# Designing a minibinder against ribosomal protein uS17c

The target is small ribosomal subunit protein uS17c from Mucoromycota.

Target sequence: MRQNFIGMVVSNAMQKTIKVKVTSQKLHPVVLKNIKTHKNYLAHDEKEVCKLGDVVRIEACRPLSKHKHFAVAEIIRSVKGSATSV

Starting binder: SHHHHHRLRRLRRTAQIAIIVIDVWESIKHSDSQLEANIRILENAIEDLEEALNEVTSDSEEARRLRRMIRRGLRDGRRLLRELRRRLRRLQ

Backbone model:
């Protein structure tokens, strides 16, 4: 199975590329408690339809560039009423 | 009833997605130039949680857990919203 994540679009300023921030919980090996971690991924958005604030599912794909190994698989939640910025 | 379980699952998904928005917004540094837009995104997530909370009407253990999850998200989201709104007022 391909690795996938759910995260939020925090940048869409690049051509056909979005930055997605993913929050996860991991067991910290020293304190033995779950902690939240945040990681940014670059994802390919061929159709350029993702907006800042959208919640998306991204999926691993063959590398499209040195740092782009993910693509948008699904827009889970689109930002309400904010698309006026064209 | 089976109809009730489907509704709770949909409400849970909606709430979880809104909580993702709040969690991410807590983790970033909001620039002054994007502050108004970022506040509106946060307001929309809080509204989704408020609507979901109002629609959880059953008294099952699943419903109680869902209400607790939503209320925690609202507390965190409202706290961040107050902080960002105070910051916006200082810029104006």
């Amino acid at each position: 199975m391909r690795q996938n994540f759910i995260g939020m679009v925090v940048s869409n300023a690049m051509q056909k590329t979005i930055k997605v921030k993913v929050t996860s919980q991991k067991l910290h090996p020293v304190v033995l408690k779950n902690i939240k971690t945040h990681k940014n991924y670059l994802a390919h958005d061929e159709k350029e339809v993702c907006k800042l604030g959208d919640v998306v599912r991204i999926e691993a794909c063959r590398p499209l560039s040195k740092h782009k190994h993910f693509a948008v698989a699904e827009i889970i939640r689109s930002v309400k009423g904010s698309a006026t910025s064209v | 009833s089976h109809h009730h379980h489907h509704r709770l699952r949909r409400l849970r998904r909606t709430a979880q997605i809104a909580i993702i928005v709040i969690d991410v917004w807590e983790s970033i540094k909001h620039s002054d130039s994007q502050l108004e837009a970022n506040i509106r995104i946060l307001e929309n997530a809080i509204e989704d949680l408020e609507e979901a909370l109002n629609e959880v009407t059953s008294d099952s253990e699943e419903a109680r857990r869902l209400r607790r999850m939503i209320r925690r998200g609202l507390r965190d989201g409202r706290r961040l919203l107050r902080e960002l709104r105070r910051r916006l007022r200082r810029l104006q």

Every structure and binding outcome described here is computed rather than measured.

## Helix 1 and the loop that follows it

The starting binder is the current lead, and its H3 and K29 make no lasting contact with the target. Does H3N with K29G give a stronger binder, a weaker binder, or no change?

A weaker binder is predicted, so neither mutation is kept. N3 and G29 also stay clear of the target, and the contacts do not explain the loss.

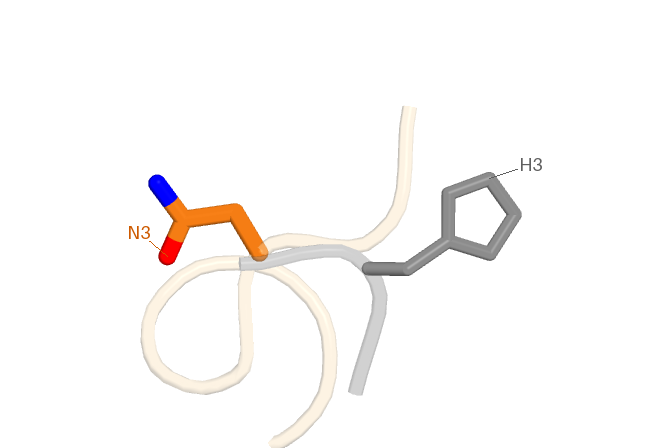
H3N is shown with no target residue near enough to draw; close-ups color old side chains gray, new ones orange and target residues blue. Only one of the repeated predictions is pictured each time, with dashes for its possible hydrogen bonds; the text follows the consensus of the predictions, so the two can differ.

Binder V21, in helix 1, rests against target M8, while binder H3 and E83 have no regular partner. Is combining H3N, V21P and E83R likely to hurt the interaction?

Yes, it is predicted to hurt badly, and no reliable binding arrangement emerges. Proline restricts the backbone and may shift helix 1 unfavorably in this particular sequence, but its effect is not isolated.

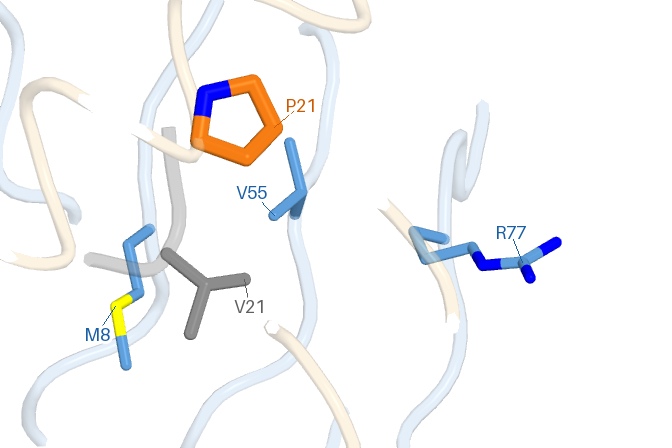
V21P is shown with target M8, V55 and R77.

Binder I28, in the loop, lies against target K21. Is I28P, together with H3N away from the interface, bad news for binding?

It is predicted to be neither good nor bad, and the current lead stays. P28 has no stable contact and binder W25 leaves target M8, but binder I20, E26 and Q34 now meet target G7, K36 and L52, respectively. These gains may offset the losses.

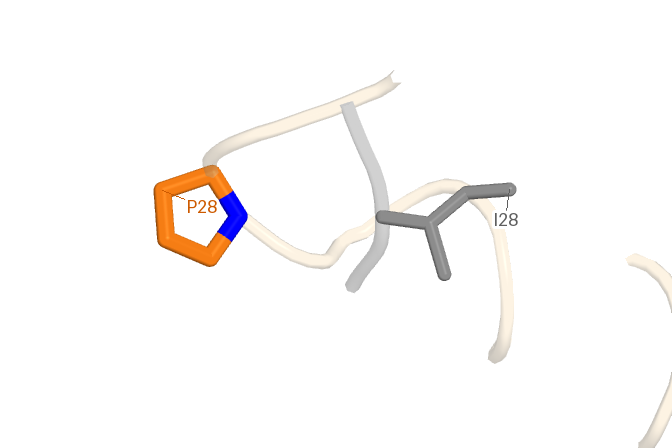
I28P is shown with the old binder laid onto the new pose and no target residue near enough to draw.

Binder R13 grazes target E74 and I76, I20 grazes target I6, and I28 leans on target K21. What happens to binding with R13W, I20A and I28S?

Predicted binding decreases sharply, and the candidate cannot be placed with confidence. Shrinking both isoleucines removes nonpolar surface, a plausible cost, though the bulky tryptophan could also interfere.

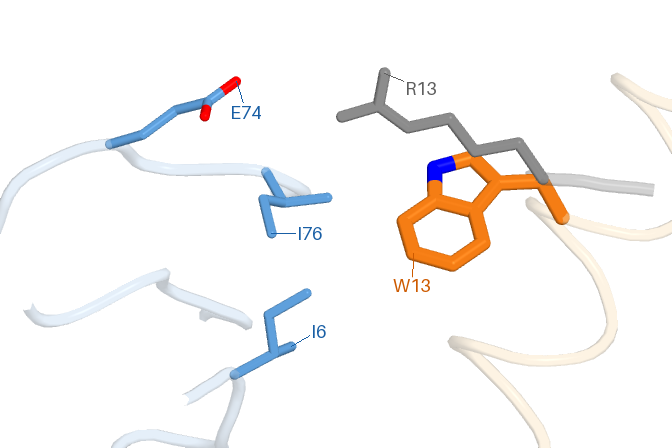
R13W is shown with target I6, E74 and I76.

Binder V21 touches target M8, whereas H3 and the helix 3 residue R86 lie outside the interface. Does a candidate with H3N, V21P and R86E retain, exceed, or fall short of the current lead's binding?

It is predicted to fall far short, with no dependable pose. Both candidates carrying H3N and V21P fare poorly despite different helix 3 mutations, which suggests that this shared pair suits the starting sequence badly.

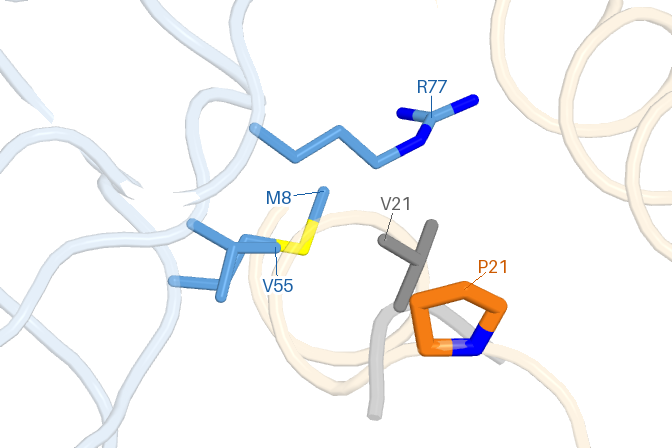
V21P is shown laid onto the earlier design's pose, with target M8, V55 and R77.

## The loop and the faces of helices 1 and 2

Binder W25 sits against target M8, S27 against target H38, and A45 just reaches target R77. Do W25Q, S27Q and A45Q make the binder stronger, weaker, or no different?

No real change is predicted, and the mutations are not kept. Q25 still touches M8, Q45 still grazes R77, and Q27 contacts target K21 and H38, hydrogen bonding to the latter. Position 25 apparently does not need an aromatic ring to cover the methionine.

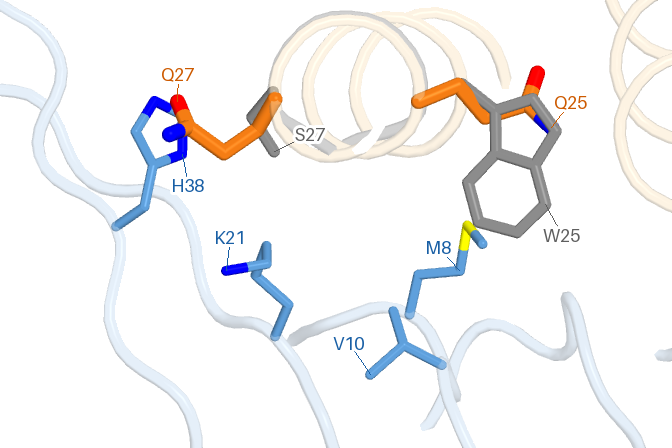
S27Q and W25Q are shown with target M8, V10, K21 and H38.

Binder D48, in helix 2, forms salt bridges with target R77 and K80, while S27 and I28 touch target H38 and K21. Are S27H, I28Y and D48Q likely to hurt the interaction?

Yes, the prediction is weaker binding, with an uncertain pose. Glutamine cannot supply the negative charge that complements R77 and K80, and the new rings might also crowd the loop.

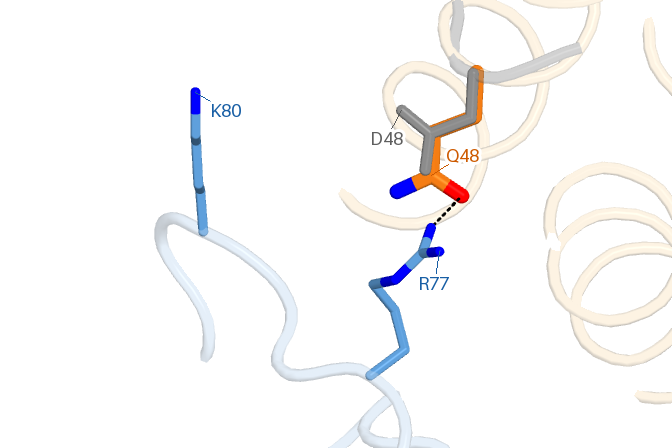
D48Q is shown with target R77 and K80.

Binder H4 has no consistent partner, and Q34 in the loop brushes target L52. Are H4D and Q34D bad news for binding?

Yes, they are predicted to be bad news. Neither aspartate holds a target contact. A short, charged side chain may be a poor neighbor for L52, but so faint a lost contact is only a partial explanation.

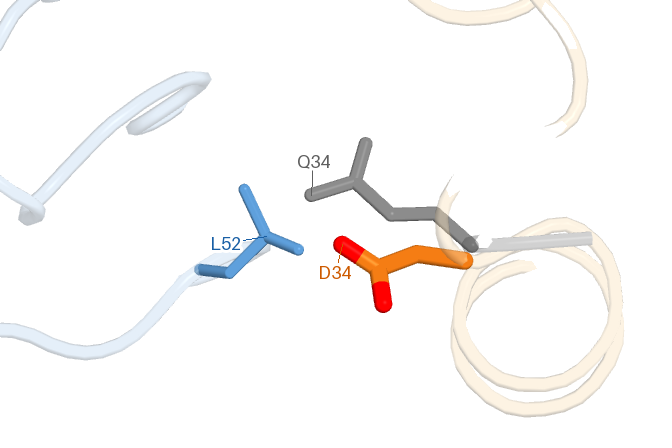
Q34D is shown with target L52.

Binder V24 nestles against target M8 and K21, I28 also meets K21, and N44 has a backbone hydrogen bond with target R77. What happens to binding with V24W, I28D and N44Y?

Modelled binding decreases greatly, leaving no trustworthy pose. Tryptophan may be too large for the valine's space, although all three mutations alter contact residues and any could contribute.

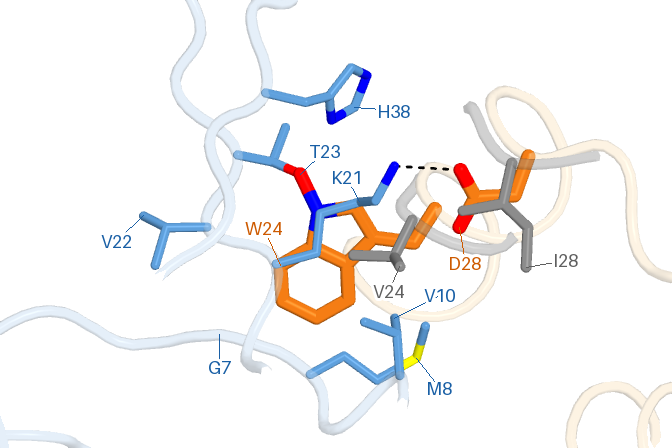
V24W and I28D are shown with target G7, M8, V10, K21, V22, T23 and H38.

Binder R13 lightly touches target E74 and I76, I20 skims target I6, and D48 pairs with target R77 and K80. Does a candidate with R13K, I20V and D48F retain, exceed, or fall short of the current lead's binding?

It falls short in the prediction, and its placement is unclear. R13K and I20V are conservative, so losing the salt bridges through D48F is the likeliest cause.

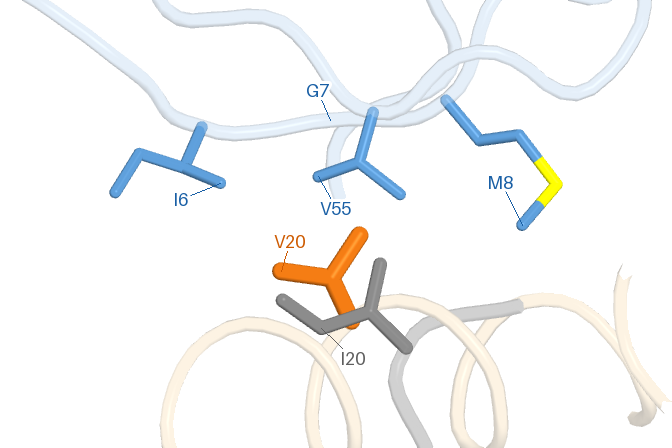
I20V is shown with target I6, G7, M8 and V55.

Binder I17, in helix 1, fits against target V55, I76 and R77, and D48 pairs with that arginine and target K80. Do I17L and D48N give a stronger binder, a weaker one, or no change?

A much weaker binder is predicted, without a convincing pose. Both mutations roughly preserve size, so the branching of isoleucine, the charge of aspartate, or both probably matter.

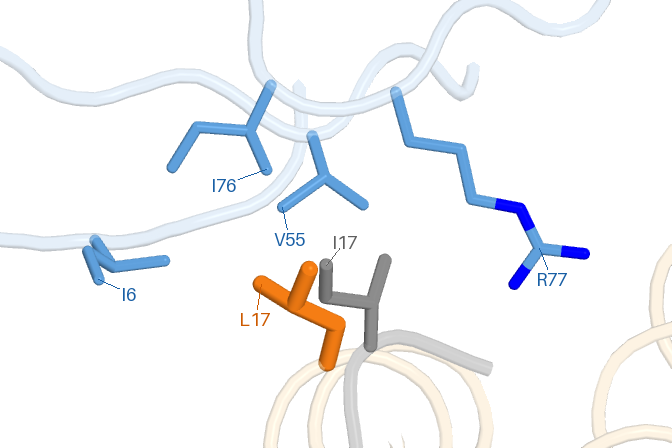
I17L is shown with target I6, V55, I76 and R77.

Binder L8 is off the interface, S27 touches target H38, and D48 bridges to target R77 and K80. Are L8E, S27D and D48H likely to hurt the interaction?

Yes, they are expected to hurt it severely, and no clear complex emerges. The acid at position 48 is again missing, and new acids elsewhere do not appear to compensate. They may carry costs of their own.

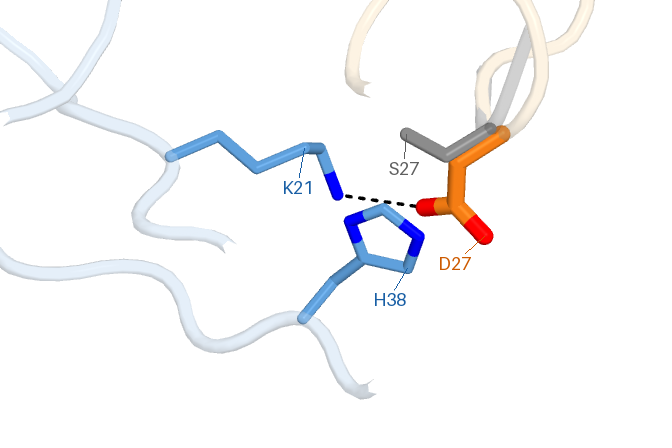
S27D is shown with target K21 and H38.

## The loop beside target K21

Binder I28 leans on target K21, while K29 and the helix 2 residue E51 have no lasting target contact. Are I28P, K29G and E51N bad news for binding?

No, they are good news: predicted binding improves, and this candidate becomes the current lead. P28 only grazes K21, and G29 and N51 have no partner, but binder S27 gains a hydrogen bond to K21 and I20 settles against target G7. Rigid proline beside flexible glycine may reshape the loop favorably. Neither helps when paired with H3N instead, so their combination or E51N may be responsible.

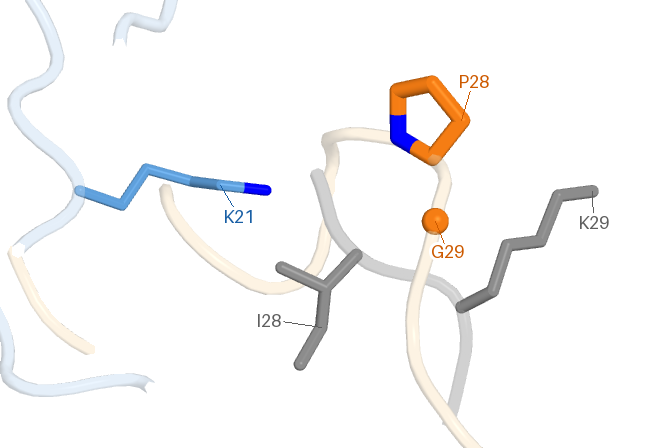
I28P and K29G are shown with target K21.

In the current lead, S27 hydrogen bonds to target K21 and touches target H38, while P28 brushes K21. What happens to binding with S27D and P28I?

Predicted binding decreases steeply, and the current lead stays. D27 touches K21 and H38 and forms a salt bridge with the lysine, while I28 meets target V10. These contacts look favorable and do not explain the loss. A changed loop shape, or the cost of stripping water from aspartate, might outweigh them.

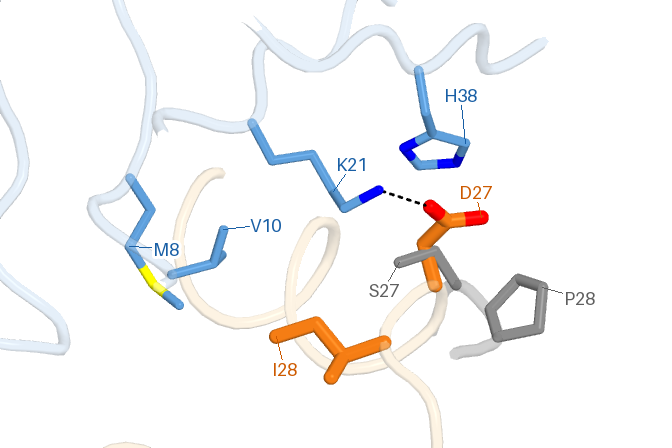
S27D and P28I are shown with target M8, V10, K21 and H38.

## The helices around target G7 and M8

Binder R13 just reaches target I76, and I20 lies over target G7. Does a candidate with R13K and I20K retain, exceed, or fall short of the current lead's binding?

It is computed to fall far short, with no settled pose. Glycine leaves the target strand open to a nonpolar side chain, so placing a charged lysine there is probably costly, though R13K is not tested alone.

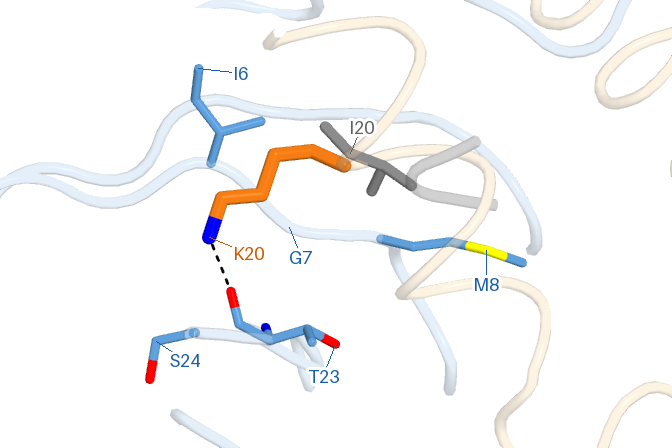
I20K is shown with target I6, G7, M8, T23 and S24.

Binder V21 contacts target M8, and N44 now rests against target K80. Do V21L and N44K make the binder stronger, weaker, or no different?

It is predicted to be much weaker and cannot be reliably positioned. Leucine may overfill the space beside M8, and lysine may be repelled by target R77 and K80.

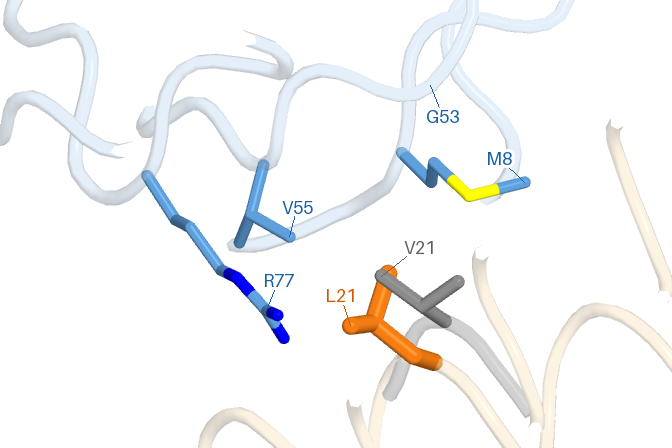
V21L is shown with target M8, G53, V55 and R77.

Binder I20 covers target G7, A37 grazes target L52, and D48 forms a salt bridge with target R77. Are I20A, A37I and D48T likely to hurt the interaction?

Yes, a large loss is predicted, and the pose is unresolved. Alanine probably cannot reach across G7, and threonine lacks the charge to pair with R77. The effect of added bulk at position 37 cannot be separated from these.

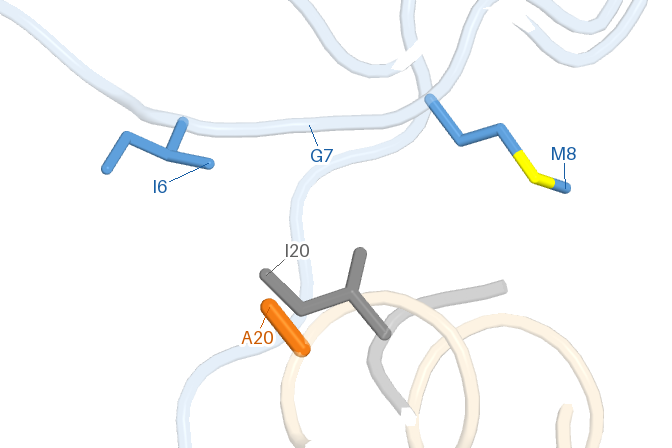
I20A is shown with target I6, G7 and M8.

Binder V21 and W25, a helical turn apart, both press against target M8. Are V21P and W25L bad news for binding?

No, they are very good news: predicted binding improves greatly, and both mutations are kept. P21 touches target V55 as well as M8, and L25 maintains the M8 contact. New hydrogen bonds join the backbone of binder P28 to target K21, binder Q34 to the backbone of target V10, and binder N44 to the backbone of target K80.

The more compact pair may let the binder sit closer. Since V21P also appears in two much poorer candidates, its value seems to depend on context, perhaps L25 or the altered loop.

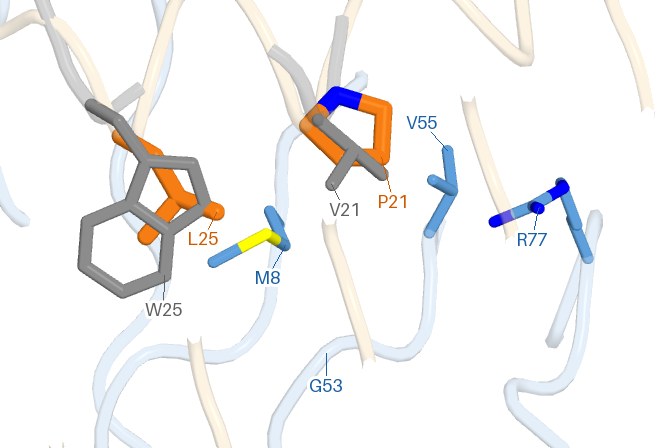
V21P and W25L are shown with target M8, G53, V55 and R77.

## The interface as a whole

The best design carries V21P, W25L, I28P, K29G and E51N. It is predicted to bind far better than the starting binder, with a confidently modelled interface.

Final binder: SHHHHHRLRRLRRTAQIAIIPIDVLESPGHSDSQLEANIRILENAIEDLENALNEVTSDSEEARRLRRMIRRGLRDGRRLLRELRRRLRRLQ

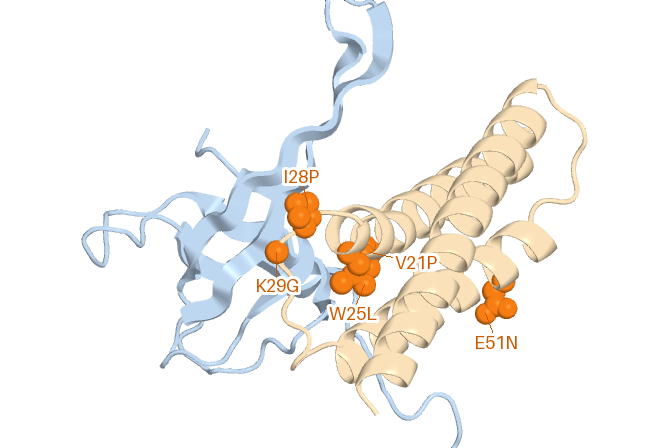
The whole final complex is shown with the target pale blue, the binder pale orange and side chains that differ from the start as orange spheres.

The predictions favor a nonpolar face of modest bulk on helix 1. Binder I17 meets target V55, I76 and R77, I20 covers target G7 and V55, and binder P21, V24 and L25 gather around target M8. From helix 2, I41 extends this surface to target L52, G53 and V79.

Around that core, they favor acids facing the target's basic residues: binder D48 with target R77, and binder D23 and E26 with target K36. Neutral polar residues at binder S27, Q34 and N44 supply hydrogen bonds. The prolines are favored in combination, P21 with L25 and P28 with G29 and N51.

The predictions argue against removing the acid at position 48, shrinking or charging I20, placing aspartate at 27, or enlarging residues 21, 24 and 44. Each of these warnings comes from candidates with several mutations, so the cost of any single one remains an inference.